Scientist: The target is a bacterial mRNA interferase, an enzyme that cuts messenger RNA, and the binder is an 83-residue minibinder.

The target sequence is: MKSYIPKQGDFVVATFDPQTGHEQAGRRPALVISKQDFNQATGLAMICPVTNTNRHFSFHVTIPENDNLTGFIMVEQIKSLDIKARKVRHIGSADNEVLAEVLAILDACIY

The starting design is: GDDEEEEERKERMKKFMRSVFRSLKRYMRRAAAEAAGEKGEAEISKADFMAALNRFLARQTVGVPDYLSAEELLALMEEVYDE

Computed backbone of the complex, before any changes:
């Protein structure tokens, strides 16, 4: 049976551990940021979680209504997850424009 | 003082948004090149750039509108396009 290998721009659902601070917990949607070759080679996926809560001081991107997912992509909450251990499962794909917006915010955070 | 801290915070947000707009311009130019079957970056129209940035701003959280006015954002978008 072939395992799902996340690709950049996929929306997934994954299990997040309970955390203190600003991190999300439970079964939550997320946007995959890392490229498929990296994900396959490492067994990891770098993701930005999605929340239904609009928060202050966050660089969030609103998911368009015509997607099968609603919410806000929390770019500042990017993290790496083990694909198998966190039960990462595909639920959709982001529009290329939404992905570009998230990547642009990430670029601005780093450079 | 307090006024100076607010001006510094506003300037930092402006620098950050300028960087985001520059990155968006690059991603759009790469997408345009790919659509034309070319490598690298291709030219994009001002109308397309402005429309894309306005869609981006509409997707942003309340934080960005709290720091920069619509006039300031428009000026920044035009500055980045002209670069």
């Amino acid at each position: 049976m072939k395992s799902y290998i996340p690709k950049q721009g996929d929306f997934v659902v994954a299990t997040f551990d309970p955390q203190t601070g600003h991190e999300q917990a439970g079964r939550r949607p997320a946007l995959v940021i890392s490229k498929q070759d990296f994900n396959q080679a490492t067994g990891l996926a770098m993701i930005c979680p999605v929340t239904n809560t609009n928060r202050h001081f966050s660089f969030h991107v609103t998911i368009p209504e015509n997607d099968n997912l609603t919410g806000f992509i929390m770019v500042e909450q990017i993290k790496s997850l083990d694909i198998k251990a966190r039960k990462v499962r595909h639920i959709g794909s982001a529009d290329n424009e939404v992905l570009a917006e998230v990547l642009a915010i990430l670029d601005a955070c780093i450079y | 003082g307090d006024d100076e801290e607010e001006e510094e915070r506003k300037e930092r947000m402006k620098k950050f948004m300028r960087s985001v707009f520059r990155s968006l311009k690059r991603y759009m130019r790469r997408a345009a090149a790919e659509a034309a079957g070319e490598k690298g970056e291709a030219e994009i129209s001002k109308a397309d750039f402005m429309a894309a940035l306005n869609r981006f701003l509409a997707r942003q959280t309340v934080g960005v509108p709290d720091y920069l006015s619509a006039e300031e954002l428009l000026a920044l978008m035009e500055e980045v396009y002209d670069e």

What does the site look like?

Colleague: Much of it is a target helix, where acidic Glu97, Glu101 and Asp107 lie among nonpolar residues such as Ala100, Ala104, Ile105 and Ala108. Beside it run a loop and strand spanning Asn54 to Pro64. The binder meets this surface with its first and second helices. Every structure and every effect on binding here is a computer prediction, not a measurement.

Scientist: Let's compare each variant with the best so far, the working design. What does M17L, in the binder's first helix, do?

Colleague: Predicted binding is essentially unchanged. Met17 has no consistent contact with the target, whereas leucine rests against the target's Phe59. Other contacts shift too, with binder Ser23 gaining a hydrogen bond to target Asp107 and binder Tyr27 losing its packing there. These changes bring no net benefit, so methionine stays.

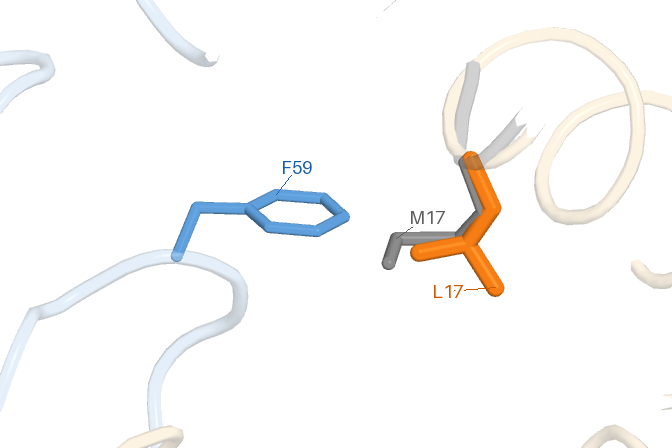
M17L beside target Phe59, with the old side chain in gray, the new one in orange and the target in blue. The close-ups each come from a single predicted structure, whose polar contacts are dashed; a bond that most other predictions lack is treated as absent in the text.

Scientist: What about A52E, in the second helix?

Colleague: Predicted binding is reduced. Ala52 only grazes the target's Glu97, and the variant has no reliable modelled placement. Putting a longer, negatively charged side chain near a target glutamate plausibly causes repulsion.

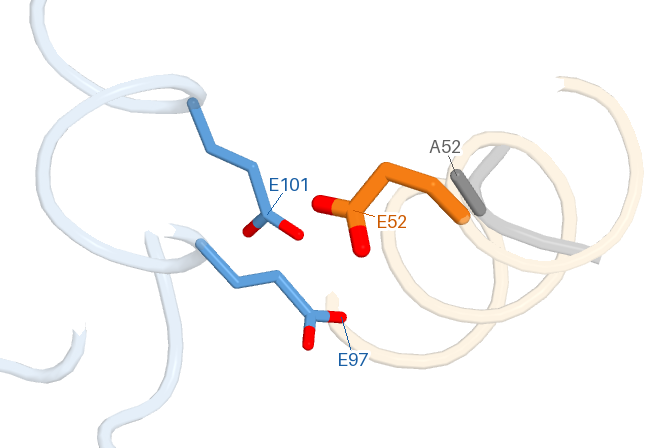
A52E with target Glu97 and Glu101.

Scientist: How does L24I fare, in the first helix?

Colleague: The modelled interface deteriorates sharply. Leu24 lies against Ala100, Glu101 and Ala104 on the target helix, and with isoleucine the binder's position becomes uncertain. The residues are the same size, but isoleucine branches next to the backbone, which may suit both the binder helix and this surface less well.

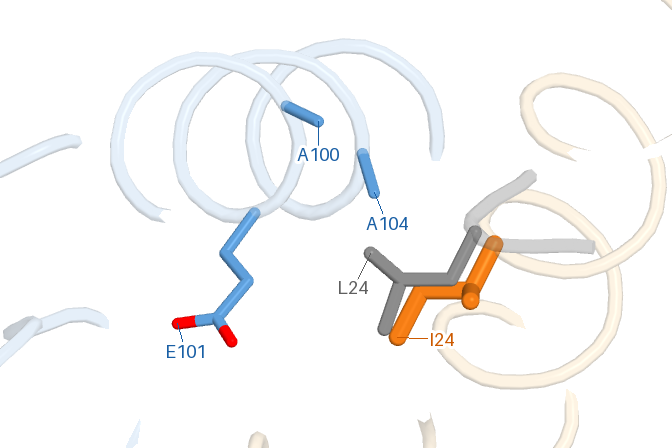
L24I with target Ala100, Glu101 and Ala104.

Scientist: And R59Q, in the second helix?

Colleague: Predicted binding is greatly reduced. Arg59 forms salt bridges with the target's Glu97 and Glu101, touches Thr62 and Pro64, and hydrogen-bonds through its own backbone to Thr62. The variant cannot be placed with confidence. Glutamine is shorter and neutral, so lost charge pairing is a likely cause.

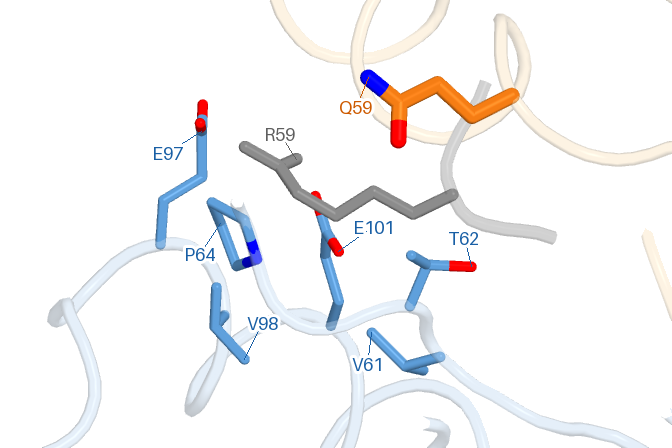
R59Q laid onto the earlier design's pose, with target Val61, Thr62, Pro64, Glu97, Val98 and Glu101.

Scientist: Suppose S19G in the first helix, R55K in the second and V62D in the following loop come together?

Colleague: The modelled interface deteriorates, and no dependable arrangement emerges. In the working design, Ser19 touches target Ala108, Arg55 pairs with target Glu97, and Val62 has no stable partner. Glycine might loosen the helix, lysine might pair less well, and aspartate adds negative charge near an acidic site, but the blame cannot be assigned to any one mutation.

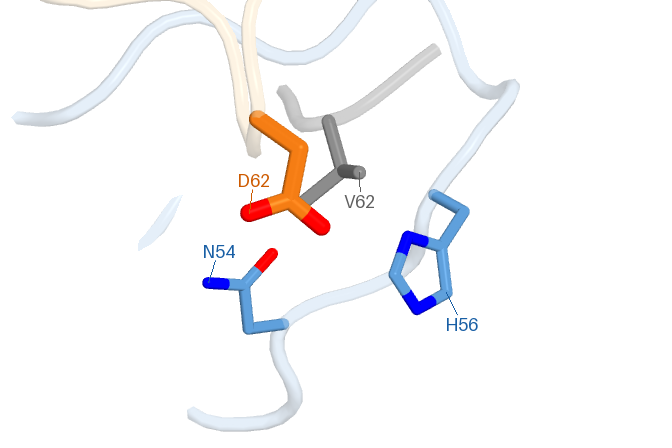
V62D with target Asn54 and His56.

Scientist: What happens with R59I?

Colleague: There is a large reduction in predicted binding, and the binder's placement is again unclear. Isoleucine offers nonpolar bulk but cannot reproduce arginine's salt bridges to target Glu97 and Glu101. Together with glutamine, it suggests that this position needs charge, reach or both.

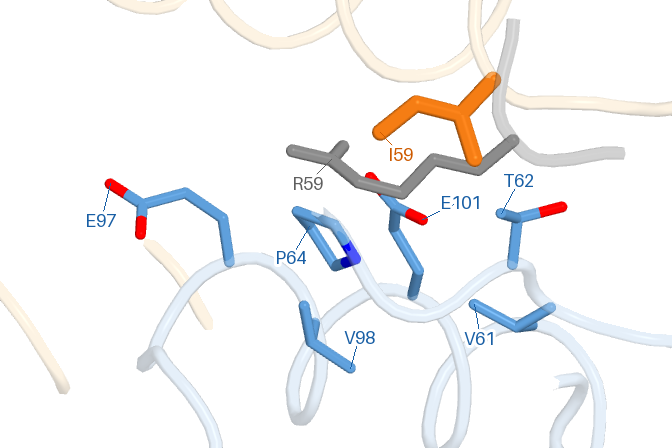
R59I with target Val61, Thr62, Pro64, Glu97, Val98 and Glu101.

Scientist: Back in the first helix, what does F16W do?

Colleague: It reduces predicted binding. Phe16 nestles against the target's Phe59, Ala108 and Cys109. Tryptophan keeps those contacts, reaches Ile105 and hydrogen-bonds to Ser58. Elsewhere, however, binder Ser19 leaves target Ala108, binder Tyr27 loses its hydrogen bond to target Asp107, and binder Arg59 loses its backbone pairing with target Thr62. The larger ring may gain its contacts by nudging the rest of the binder out of place. The starting sequence remains the working design.

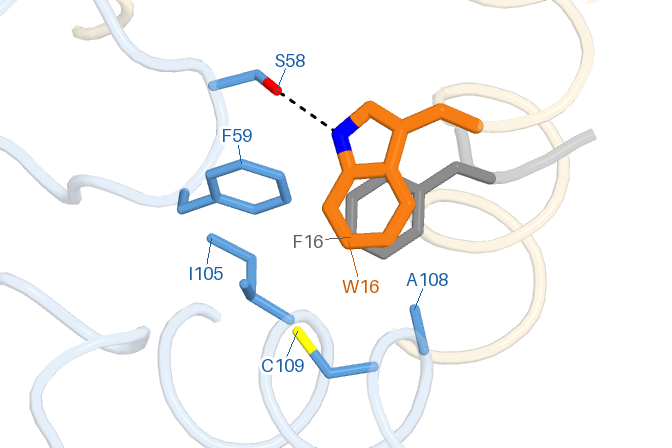
F16W with target Ser58, Phe59, Ile105, Ala108 and Cys109.

Scientist: And S19K, a turn further along that helix?

Colleague: Predicted binding is improved. Like serine, lysine touches the target's Ala108, but it also hydrogen-bonds to the backbone of Ala108 and Tyr111. Its length probably lets the amino group reach backbone oxygens at the end of the target helix. Although binder Arg59 stops packing against target Thr62, this variant becomes the working design.

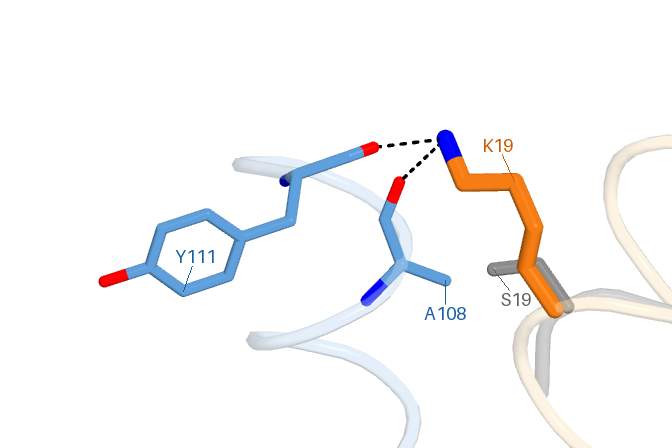
S19K with target Ala108 and Tyr111.

Scientist: What about E6A, near the start of the first helix?

Colleague: It leaves predicted binding about the same. Neither glutamate nor alanine makes a lasting contact with the target, so removing this charge seems to matter little. The working design keeps Glu6.

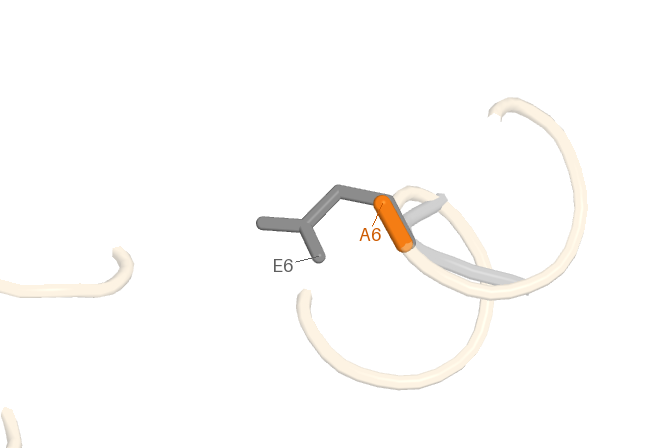
E6A, with no target residue close enough to be drawn.

Scientist: How does a variant fare with R12A and Y27R in the first helix, plus G63I in the loop?

Colleague: The modelled interface improves, and all three mutations are carried forward. Position 12 has no steady contact before or after. Tyr27 lies against target Ala100, Leu103 and Ala104 and hydrogen-bonds to Asp107, while arginine keeps the Ala100 and Leu103 contacts and forms a salt bridge with Asp107. Ile63 reaches target His56, where glycine has no regular partner, and binder Thr61 gains a backbone hydrogen bond with target His60. The new charge pair is an appealing explanation, but its contribution cannot be separated from the others.

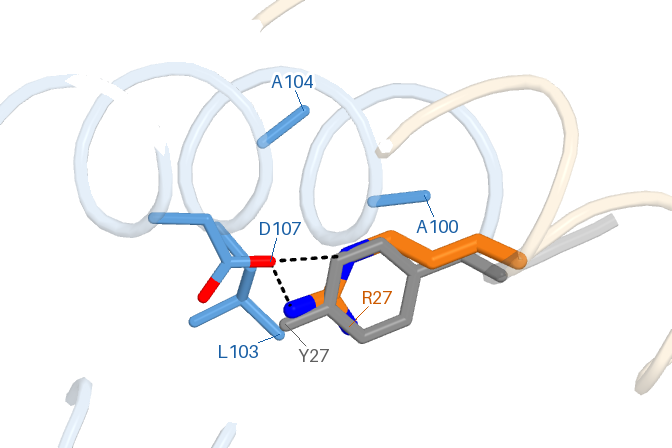
Y27R with target Ala100, Leu103, Ala104 and Asp107.

Scientist: What if that loop position changes again, with I63P?

Colleague: Predicted binding is improved, and Pro63 joins the working design. The contacts don't explain this, since isoleucine touches target His56 and proline has no consistent target contact. Proline restricts the backbone and may hold the loop in a useful shape, though that is conjecture.

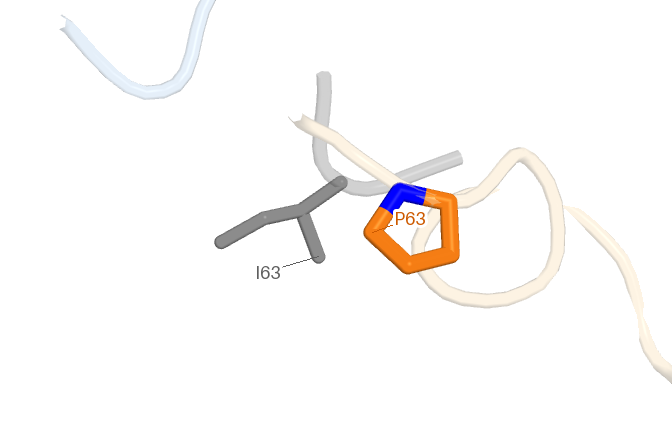
I63P with the old binder laid onto the new pose and no target residue close enough to be drawn.

Scientist: What does R59E do in this working design?

Colleague: The modelled interface deteriorates severely. Here Arg59 rests against target Val61, Val98 and Glu101, with its backbone bonds to Thr62 and its salt bridges to Glu97 and Glu101 intact. The glutamate variant has no trustworthy placement. Like glutamine and isoleucine, it removes the long, positive side chain, and it probably adds repulsion as well.

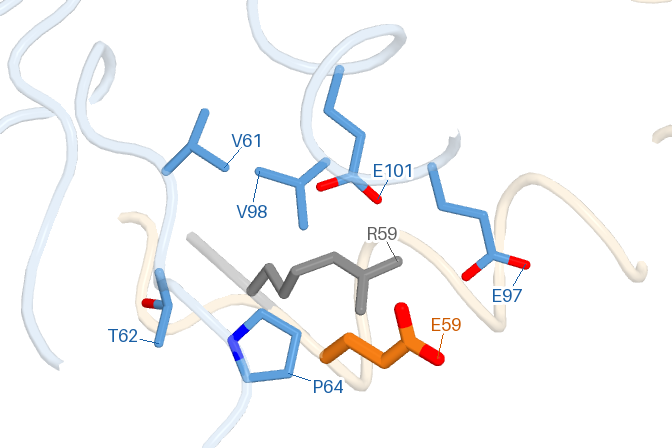
R59E with target Val61, Thr62, Pro64, Glu97, Val98 and Glu101.

Scientist: And F56R, also in the second helix?

Colleague: Predicted binding is reduced by a wide margin. Phe56 lies against the target's Glu101 and Ile105. Arginine gains a salt bridge to Glu101 and a hydrogen bond to the target's Ser58 backbone, but gives up Ile105. Binder Leu24 also loses its contacts with target Glu101 and Ala104. The new polar bonds apparently cannot make up for the lost nonpolar packing.

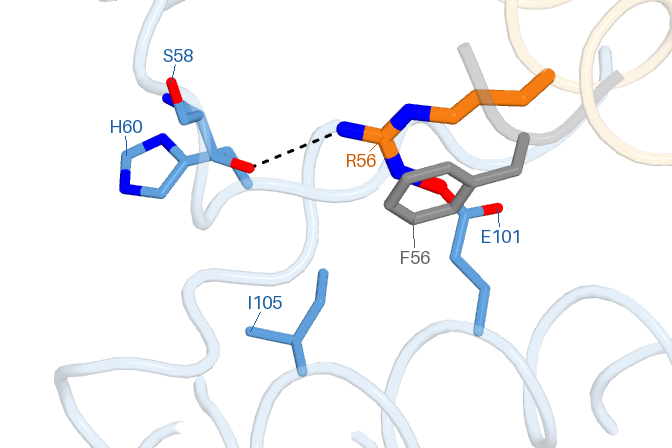
F56R with target Ser58, His60, Glu101 and Ile105.

Scientist: Next door, what about R55H?

Colleague: That greatly reduces predicted binding. Arg55 lies along target Glu97 and forms a salt bridge with it, whereas histidine only brushes Glu97 and Glu101. Being shorter and mostly uncharged at neutral pH, histidine is probably unable to sustain that pairing.

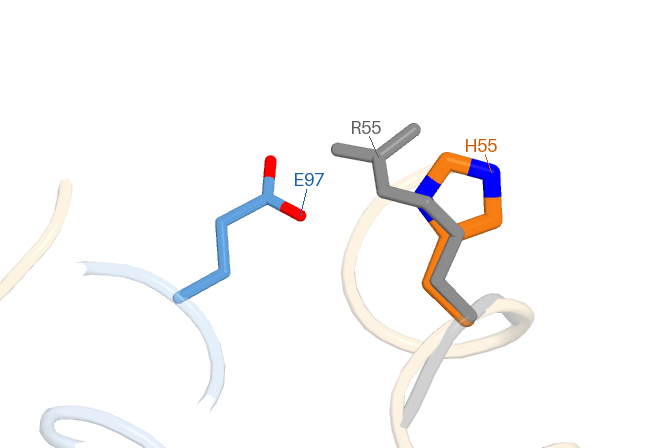
R55H with target Glu97.

Scientist: How does K19M, in the first helix, turn out?

Colleague: The modelled interface deteriorates. Methionine still touches target Ala108, but lysine's hydrogen bonds to the backbone of Ala108 and Tyr111 disappear, as does the backbone bond between binder Thr61 and target His60. Methionine is nearly as long as lysine, which suggests that the charged, hydrogen-bonding tip is what matters.

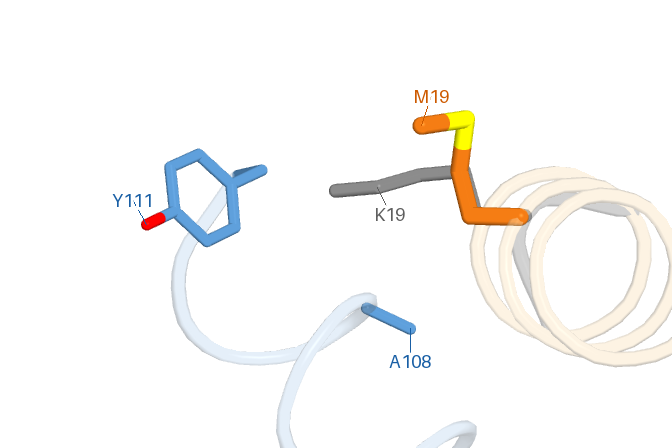
K19M with target Ala108 and Tyr111.

Scientist: And L24W, in the same helix?

Colleague: Predicted binding is sharply reduced. In the working design, Leu24 sits against target Glu101 and Ala104. Tryptophan touches Glu97, Ala100 and Glu101 but leaves Ala104, and binder Arg27 loses its salt bridge to target Asp107. Taken with the isoleucine result, this points to a spot that is sensitive to both size and shape, so leucine stays.

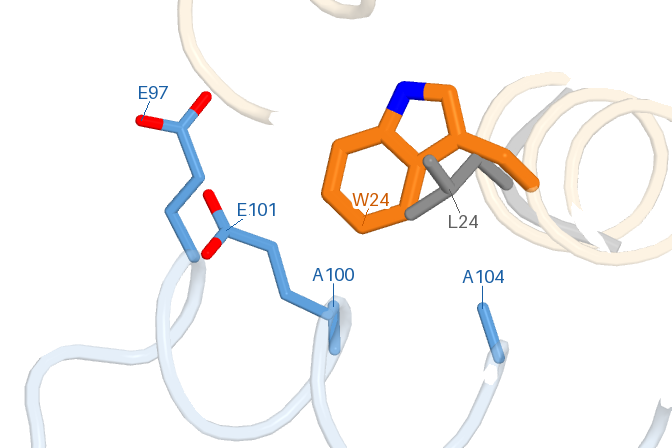
L24W with target Glu97, Ala100, Glu101 and Ala104.

Scientist: Which design comes out best overall?

Colleague: The one carrying R12A, S19K, Y27R and G63P relative to the start. Its predicted binding is greatly improved, and its interface is modelled with confidence.

Its sequence is: GDDEEEEERKEAMKKFMRKVFRSLKRRMRRAAAEAAGEKGEAEISKADFMAALNRFLARQTVPVPDYLSAEELLALMEEVYDE

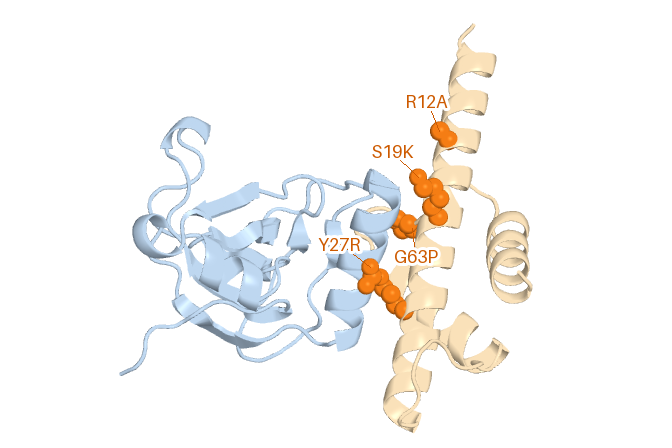
The whole final complex, with the target in pale blue, the binder in pale orange and the side chains that differ from the start as orange spheres.

Scientist: So what does this target want from a binder?

Colleague: The predictions favor a closely fitted nonpolar center bordered by long, positive side chains. In the center, binder Phe16, Val20, Leu24 and Phe56 cover the target's Phe59, Ala104, Ile105 and Ala108. On one side, binder Arg55 pairs with target Glu97, and binder Arg59 with Glu97 and Glu101. On the other, binder Arg26 and Arg27 pair with target Asp107, which also accepts a hydrogen bond from binder Ser23.

They also favor a long hydrogen-bond donor, lysine, at binder position 19 to reach the target's backbone, and proline at 63. In that same binder loop, Thr61 bonds to the backbone of target Phe57 and His60, and Val62 rests against target His56 and Phe57.

The predictions argue against replacing Arg55 or Arg59 with shorter side chains that lack positive charge, placing an acid at 52, enlarging Phe16, changing the size or branching of Leu24, or trading the Phe56 ring for a charge. An added contact is worth little in these models if it disturbs the fit elsewhere.